How can an antibody grip a surface where greasy side chains lie among charged groups and exposed backbone? Covering hydrocarbon is favorable, but any polar group stripped of water needs a new partner. Our target, the small subunit of a bacterial NAD(P)H nitrite reductase, poses this problem across its strands and loops.

Target: MTTKILIGSLDQIPKGEARNFMVRDREIAVYHTHAGEVYATQPGCPHKMGPLADGLIGGATILCPLHDRLFDLRTGQNLSGDCTDIQIYPVSLTEDGRIAMELEPAT

Starting antibody Fv: VH: EVQLQQSGAELVRPGALVKLSCKASGFTITDYFMHWVKQRPEQGLEWIGWILSKYDVIIYDPRFRGKASITADTSSNTAYLQLSSLTSEDAAVYYCATLKIGSPIPLEYWGQGTTLTVSA VL: DIQMTQSPSSLFASLGGKVTITCKASQDIDKHLAWFQHKPGKGPRLLIHYSDKLLPGIPSRFSGSGSGRDYSFSISNLEPEDIATYYCLQRDDGWTFGGGTKLEIK

Modelled complex:
């Protein structure tokens, strides 16, 4: 059973942009696509820790700003074939436009 | 079998615009990055950019921004390179090449090249 | 952007001999380096990727090595069909070809 927490409001993130949020003691990158979808991933690119939230959002993809590593925001797959995949975190929108993130239970 | 068939040689005037094509067979271009590369005899190979049509992402080398425009038509399984405001510096052989989504193997398949000549 | 310095620009060698070509990157490219063979009238042929991984169907007399900024490519037991221009390509930050090495066999 997963726990959901509110991590912010969608209006904090313009379409086509991303922001980092602190959730408990972990930084999470949250993306607002041009189509109005919301995704969340680890904040750093596996290659050399490029700040993914500063990258270029296309469709449901994120292009790392440092070295053009391309990732699928739905799956975390590295599309460019040049580093490991990224961790994704399931997120959803509440009716009032807040962002809810699913958390794994504490062990 | 994977093949890339490029359009025939072009002879164009300075200042004109040309559109080169790269038709894929044996695979669907939406599963691949479609790259373009310029080759001049004394300059070697220069990377122009790629398109990933599945996600509508296009990236150019900064030296080709404003010169090159890369597009794709998924219904005809064809990638295109458009070059504008042609000068003698654009005369070259142009290649298309592929990289499969998720593959670490870069530019495994190449087209035969299209020769572009620019003359008055 | 990453600059690739490929050496030598040309060389002569004997049939059955061995040659070595080098590429030096302006920064660490983490083995994201490939080697291509290019003959006139054809598209380039990928031989090696990720510094030292041979493509299927490429003869074992071709080899690559290196890491960081310094990479090498060798052909042993040279054959007439090896007459070509050889290029390195880095793909760690953008896509940069080396200047090429024209191989001639006497």
């Amino acid at each position: 059973m997963t726990t959901k927490i509110l991590i912010g409001s969608l209006d904090q993130i313009p379409k086509g942009e991303a922001r980092n949020f602190m959730v408990r003691d972990r930084e999470i990158a949250v993306y607002h696509t041009h189509a109005g979808e919301v995704y969340a991933t680890q904040p750093g690119c596996p290659h050399k820790m490029g700040p993914l939230a500063d990258g270029l959002i296309g469709g449901a993809t994120i292009l790392c700003p440092l070295h053009d590593r391309l990732f699928d925001l739905r799956t975390g797959q590295n599309l460019s074939g040049d580093c490991t995949d990224i961790q994704i975190y399931p997120v959803s929108l509440t009716e009032d436009g807040r962002i809810a993130m699913e958390l794994e239970p504490a062990t | 079998e994977v093949q890339l068939q490029q359009s025939g040689a072009e002879l164009v005037r300075p200042g004109a615009l040309v559109k080169l094509s790269c038709k894929a067979s044996g695979f669907t271009i939406t599963d691949y990055f479609m790259h373009w590369v310029k080759q001049r005899p004394e300059q070697g190979l220069e990377w122009i950019g790629w398109i990933l049509s599945k996600y509508d992402v296009i990236i150019y080398d900064p030296r080709f921004r404003g010169k090159a425009s890369i597009t794709a038509d998924t219904s005809s399984n064809t990638a295109y390179l458009q070059l504008s405001s042609l000068t003698s510096e654009d005369a070259a052989v142009y290649y298309c090449a592929t990289l499969k989504i998720g593959s670490p193997i870069p530019l495994e398949y190449w087209g035969q090249g299209t020769t572009l000549t620019v003359s008055a | 952007d990453i600059q690739m310095t490929q050496s030598p620009s040309s060389l002569f060698a004997s049939l059955g001999g061995k040659v070595t070509i080098t590429c030096k990157a302006s920064q660490d490219i983490d083995k994201h380096l490939a080697w291509f063979q290019h003959k006139p009238g054809k598209g380039p042929r990928l031989l090696i990727h990720y510094s030292d991984k041979l493509l299927p169907g490429i003869p074992s007399r071709f080899s690559g090595s290196g890491s960081g900024r310094d990479y090498s490519f060798s052909i042993s037991n040279l054959e007439p069909e090896d007459i070509a221009t050889y290029y390195c390509l880095q793909r760690d930050d953008g896509w940069t070809f080396g200047g090429g090495t024209k191989l001639e066999i006497k």

All structures and binding effects here are model predictions, and experiments might disagree. HC and LC mark the antibody's heavy and light chains, each numbered sequentially; residues without a chain label belong to the target.

Initially, HC meets Leu63, Leu70 and Leu79, while LC faces the charged Lys48, Arg69 and Asp82. Each candidate is built on and compared with the best design so far, called the template.

The first candidate combines HC Phe33Tyr (CDR-H1) with LC Asp93Leu (CDR-L3), and it scores far below the template. HC Phe33 ordinarily rests against Leu70, Leu79 and Ser80, and LC Asp93 against His67. An added hydroxyl may be unwelcome among leucines, but the candidate has no reliable modelled placement in which to check this.

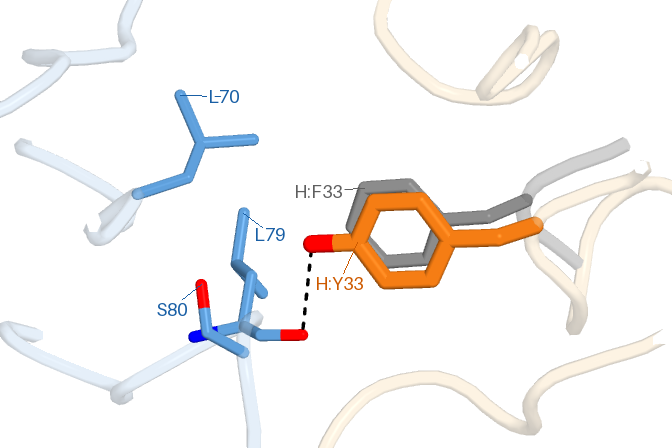
HC Phe33Tyr beside Leu70, Leu79 and Ser80, with the old side chain gray, the new one orange and target residues blue. Here and below, any dashes link polar atoms that lie close in one sampled model; the description keeps to bonds found in a majority of the models.

With HC Tyr55Asn (CDR-H2) and LC His32Tyr (CDR-L1), predicted binding is about unchanged, so the template stays. HC Asn55 keeps touching Thr61 and trades the tyrosine's Leu79 contact and Asp72 hydrogen bond for bonds to the Gly59 backbone. LC Tyr32 preserves the histidine's contacts with Asp82 but not its bond to Arg69. Gains and losses may cancel.

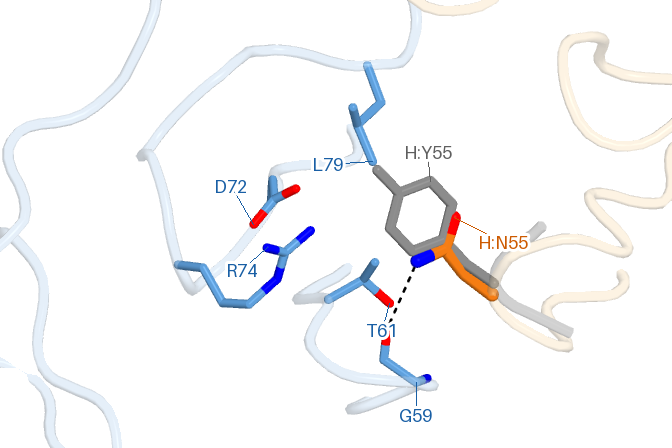
HC Tyr55Asn with Gly59, Thr61, Asp72 and Leu79.

Pairing HC Pro104Lys (CDR-H3) with LC Arg91Tyr (CDR-L3) is expected to hurt badly, and no dependable complex emerges. HC Pro104 only grazes Gly81, whereas LC Arg91 forms a salt bridge with Asp82 and hydrogen-bonds to the Ser80 backbone. Tyrosine cannot supply that charge, making it the likelier culprit.

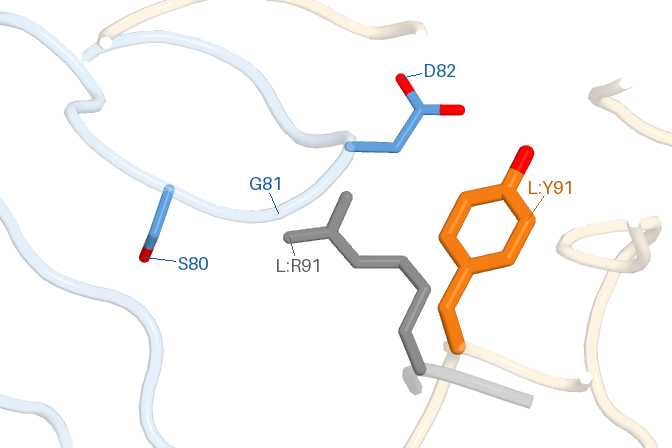
LC Arg91Tyr near Ser80, Gly81 and Asp82.

HC Tyr55Val with LC Asp92Thr (CDR-L3) underperforms heavily in silico. HC Val55 retains only the Thr61 contact. LC Thr92 keeps a backbone hydrogen bond to Arg69, but the aspartate's salt bridges to Lys48 and Arg69 and its bond to His47 disappear. LC Arg91 also loses Ser80 and sits near Arg69, suggesting repulsion that the carboxylate once screened.

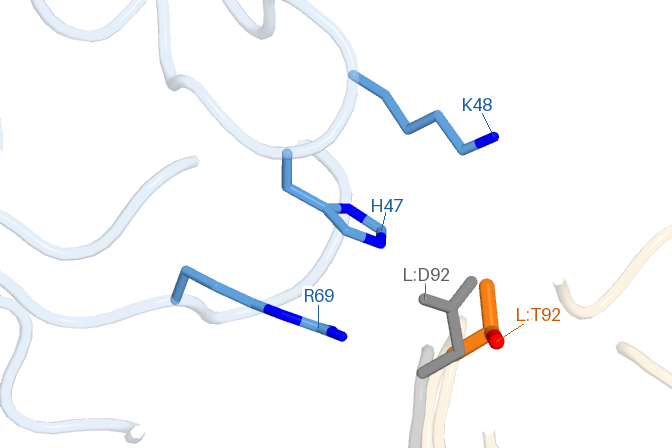
LC Asp92Thr facing His47, Lys48 and Arg69.

Next come HC Gly102Ala (CDR-H3) and LC His32Phe, which together score above the template and are carried forward. HC Ala102 preserves the main-chain hydrogen bond with Leu79. LC Phe32 still lies against Asp82 but gives up the histidine's hydrogen bonds, and LC Asp28 loses its bond to Lys48. The contacts do not explain the gain; alanine may stiffen the loop.

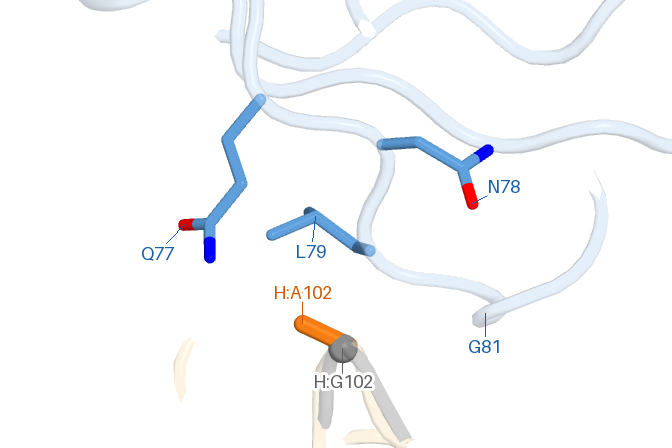
HC Gly102Ala alongside Gln77, Asn78 and Leu79.

Predicted binding is stronger with HC Asp56Pro and HC Ile59Tyr (both CDR-H2) plus HC Leu99Gln (CDR-H3), and this becomes the template. HC Pro56 makes a main-chain hydrogen bond with Gly59, where aspartate had no lasting contact. HC Tyr59 keeps Leu63 and extends to hydrogen-bond with Asp68. HC Gln99 bonds to the backbone of Ser80, which leucine merely brushed. Nearby, HC Trp50 gains Leu70 and HC Val57 gains Gly58. Proline may help shape the loop, but the replacements share the credit.

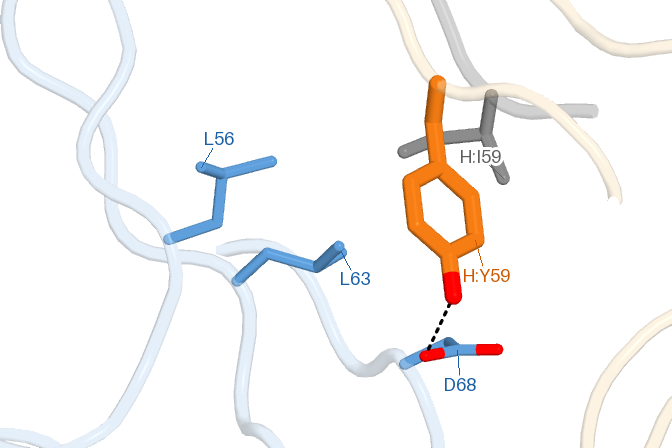
HC Ile59Tyr with Leu56, Leu63 and Asp68.

A candidate carrying HC Ser103Thr and HC Pro104Leu (both CDR-H3) with LC Phe32Tyr scores far below the template. HC positions 103 and 104 only skim the target around Gly81, before and after, while LC Tyr32 adds a hydrogen bond to the Asp82 backbone. Nothing in these contacts accounts for the drop, though removing proline could loosen CDR-H3.

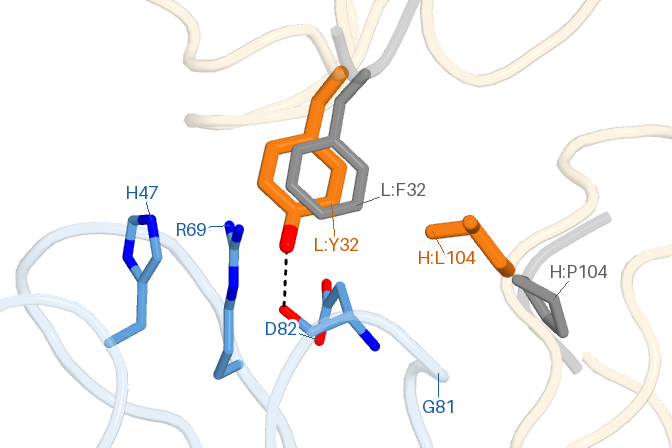
LC Phe32Tyr and HC Pro104Leu with Arg69, Gly81 and Asp82.

HC Lys54Arg (CDR-H2), HC Tyr59Ile and LC Trp95Lys (CDR-L3) score level with the template, which is retained. Neither HC position 54 nor LC position 95 touches the target consistently, before or after. HC Ile59 holds Leu63 but releases Asp68, and HC Pro56 loses its Gly59 bond. Those interactions appear dispensable here, unless the other replacements compensate.

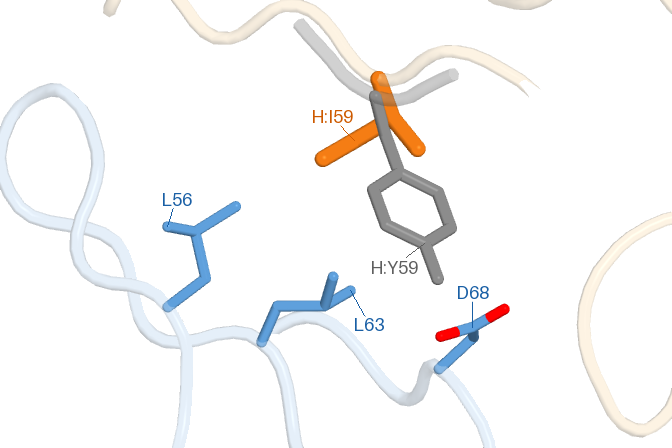
HC Tyr59Ile near Leu56, Leu63 and Asp68.

For HC Tyr55Gln with LC Gly94His (CDR-L3), predicted binding is much weaker. HC Gln55 keeps Thr61 and bonds to the Ala60 backbone, but abandons the tyrosine's contacts with Gly59, Asp72 and Leu79. HC Trp50 and HC Pro56 lose contacts too. LC His94 keeps glycine's backbone bond to Asp68 and adds another. The new hydrogen bonds apparently cannot offset lost packing, or possible strain from replacing glycine.

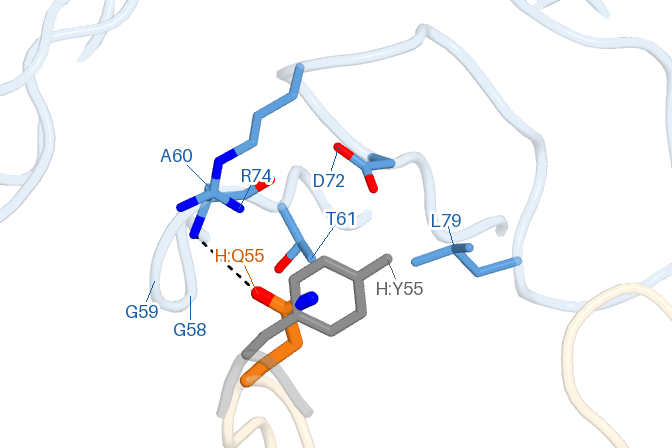
HC Tyr55Gln amid Gly59, Ala60, Thr61, Asp72 and Leu79.

Combining HC Phe33Leu with LC Phe32Tyr is expected to hurt considerably. HC Leu33 scarcely reaches Leu79, where phenylalanine spanned Leu70, Leu79 and Ser80. LC Tyr32 again bonds to the Asp82 backbone, while HC Pro56 and LC Gly94 lose their backbone bonds. Since LC Tyr32 also appeared in an earlier neutral candidate, the missing HC ring is the more plausible cause.

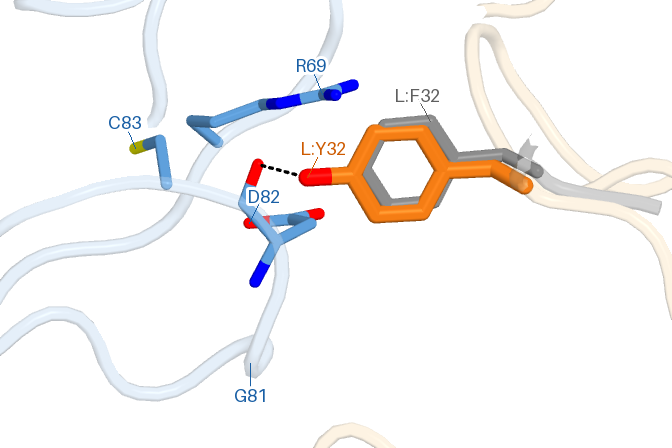
LC Phe32Tyr beside Arg69, Gly81 and Asp82.

HC Ala102Phe with LC Asp93Arg outperforms the template in silico and takes its place. HC Phe102 keeps the main-chain bond to Leu79 and lays its ring against Gln77 and Leu79. LC Arg93 touches His67 as aspartate did, but removes a negative charge near Asp68. HC Trp50 gains Leu63 and HC Val57 gains Leu70, although HC Tyr59 loses its Asp68 hydrogen bond. Broader burial and reduced repulsion may both contribute.

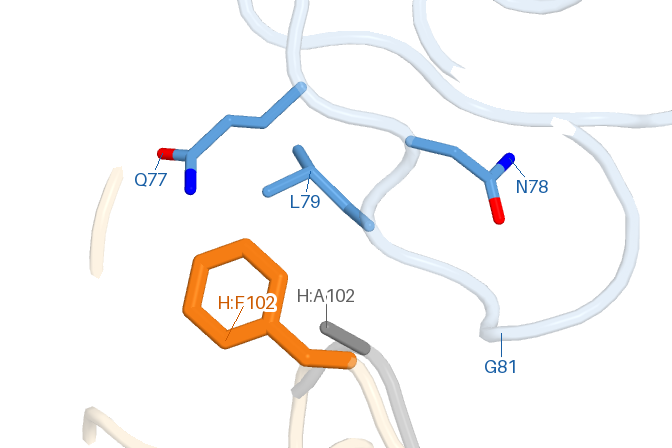
HC Ala102Phe with Gln77, Asn78 and Leu79.

Introducing HC Tyr55Asn together with HC Pro56Asp weakens predicted binding. HC Asn55 touches Thr61 and bonds to the Gly59 backbone, but loses Asp72 and Leu79. HC Asp56 only brushes Gly59, and HC Val57 leaves Leu70. The same asparagine and aspartate were tolerated earlier, so their cost may depend on the more closely fitted loop of this template.

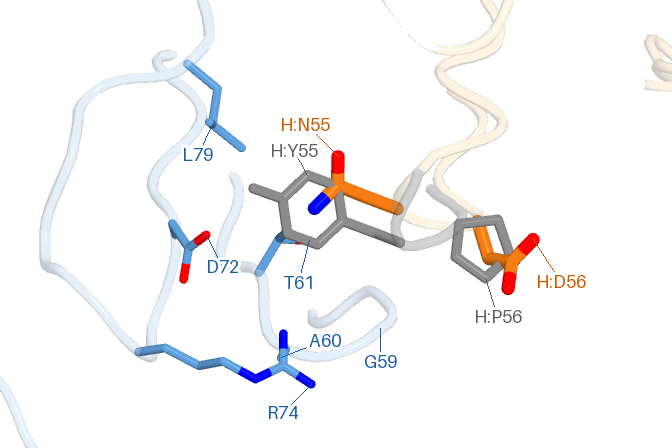
HC Tyr55Asn and HC Pro56Asp near Gly59, Thr61, Asp72 and Leu79.

The combination of HC Trp50Met (CDR-H2), HC Tyr55Ser and LC Arg93Thr scores far below the template. HC Met50 makes no sustained contact where tryptophan covered Leu63 and Leu70. HC Ser55 hydrogen-bonds to Thr61 and the Gly58 backbone but reaches neither Asp72 nor Leu79. LC Thr93 still meets His67. Removing both aromatic rings probably leaves the leucines poorly covered.

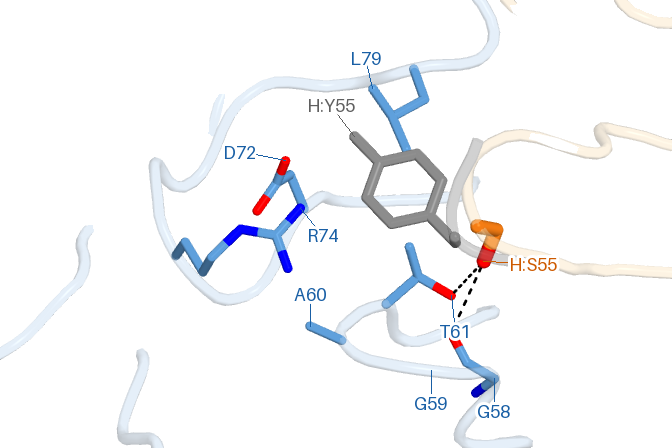
HC Tyr55Ser with Gly58, Thr61, Asp72 and Leu79.

With HC Tyr59Ile and HC Gln99Pro, the candidate underperforms in silico. HC Ile59 again keeps Leu63 and loses Asp68. HC Pro99 lacks glutamine's bond to Ser80, and HC Trp50 withdraws from Leu63 and Leu70. Because the isoleucine was tolerated before, suspicion falls mainly on proline, which lacks a hydrogen-bond donor and may distort CDR-H3.

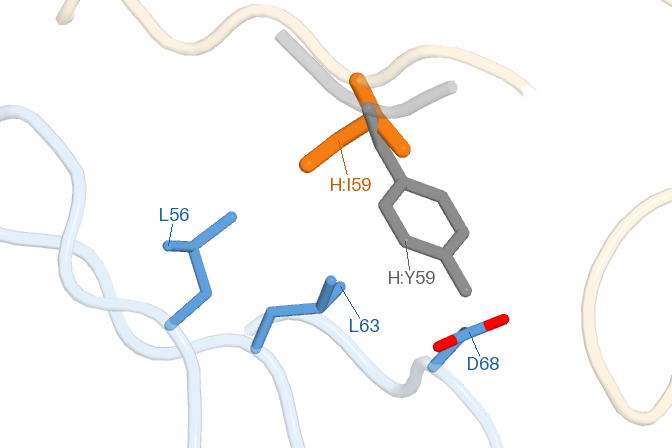
HC Tyr59Ile beside Leu56, Leu63 and Asp68.

Predicted binding is far weaker for HC Ser103Leu with LC Asp92Ile, and the modelled complex is too uncertain to read. HC Ser103 is peripheral, skimming Ser80 and Gly81, whereas LC Asp92 engages His47, Lys48 and Arg69. As with threonine earlier, losing the carboxylate is the likely problem.

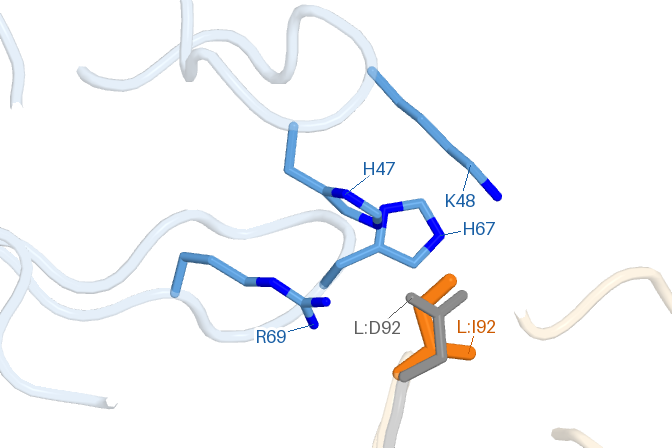
LC Asp92Ile, laid onto the template's pose, with His47, Lys48 and Arg69.

The best design overall carries HC Asp56Pro, HC Ile59Tyr, HC Leu99Gln, HC Gly102Phe, LC His32Phe and LC Asp93Arg. It scores far above the starting antibody, and its interface is predicted with confidence.

Final design: VH: EVQLQQSGAELVRPGALVKLSCKASGFTITDYFMHWVKQRPEQGLEWIGWILSKYPVIYYDPRFRGKASITADTSSNTAYLQLSSLTSEDAAVYYCATQKIFSPIPLEYWGQGTTLTVSA VL: DIQMTQSPSSLFASLGGKVTITCKASQDIDKFLAWFQHKPGKGPRLLIHYSDKLLPGIPSRFSGSGSGRDYSFSISNLEPEDIATYYCLQRDRGWTFGGGTKLEIK

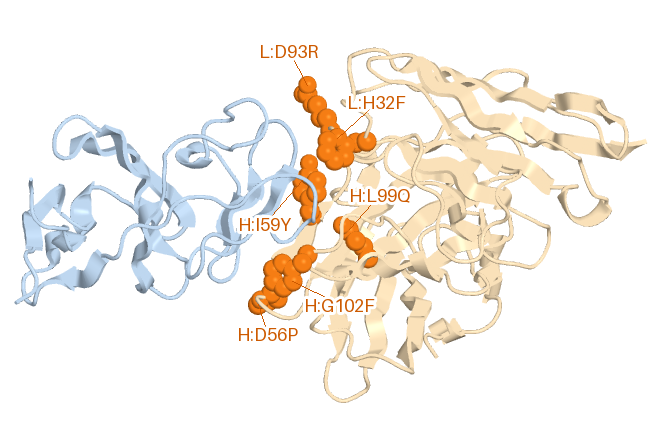
The whole final complex, with the target pale blue, the antibody pale orange and side chains that differ from the start as orange spheres.

What does this target want? Replacements always came in groups, so individual preferences remain inferences. The predictions favor aromatic cover over Leu63, Leu70 and Leu79, supplied by HC Phe33, HC Trp50, HC Tyr55 and HC Phe102, with HC Tyr55 also hydrogen-bonding to Asp72. They favor partners for exposed backbone: HC Pro56 at Gly59, HC Gln99 at Ser80, and the main chains of HC Phe102 at Leu79 and LC Gly94 at Asp68.

On the charged side, they favor an acid at LC position 92 for Lys48 and Arg69, and arginine at LC position 91 for Asp82. Phenylalanine suits LC position 32, and arginine appears preferable to an acid at LC position 93. HC position 59 seems more tolerant, reaching Leu63 with either tyrosine or isoleucine.

The predictions argue against neutralizing the salt bridges, shrinking the aromatic side chains over the leucines, or placing proline at HC position 99. An extra hydrogen bond is no guarantee of stronger predicted binding, especially when it comes at the expense of packing.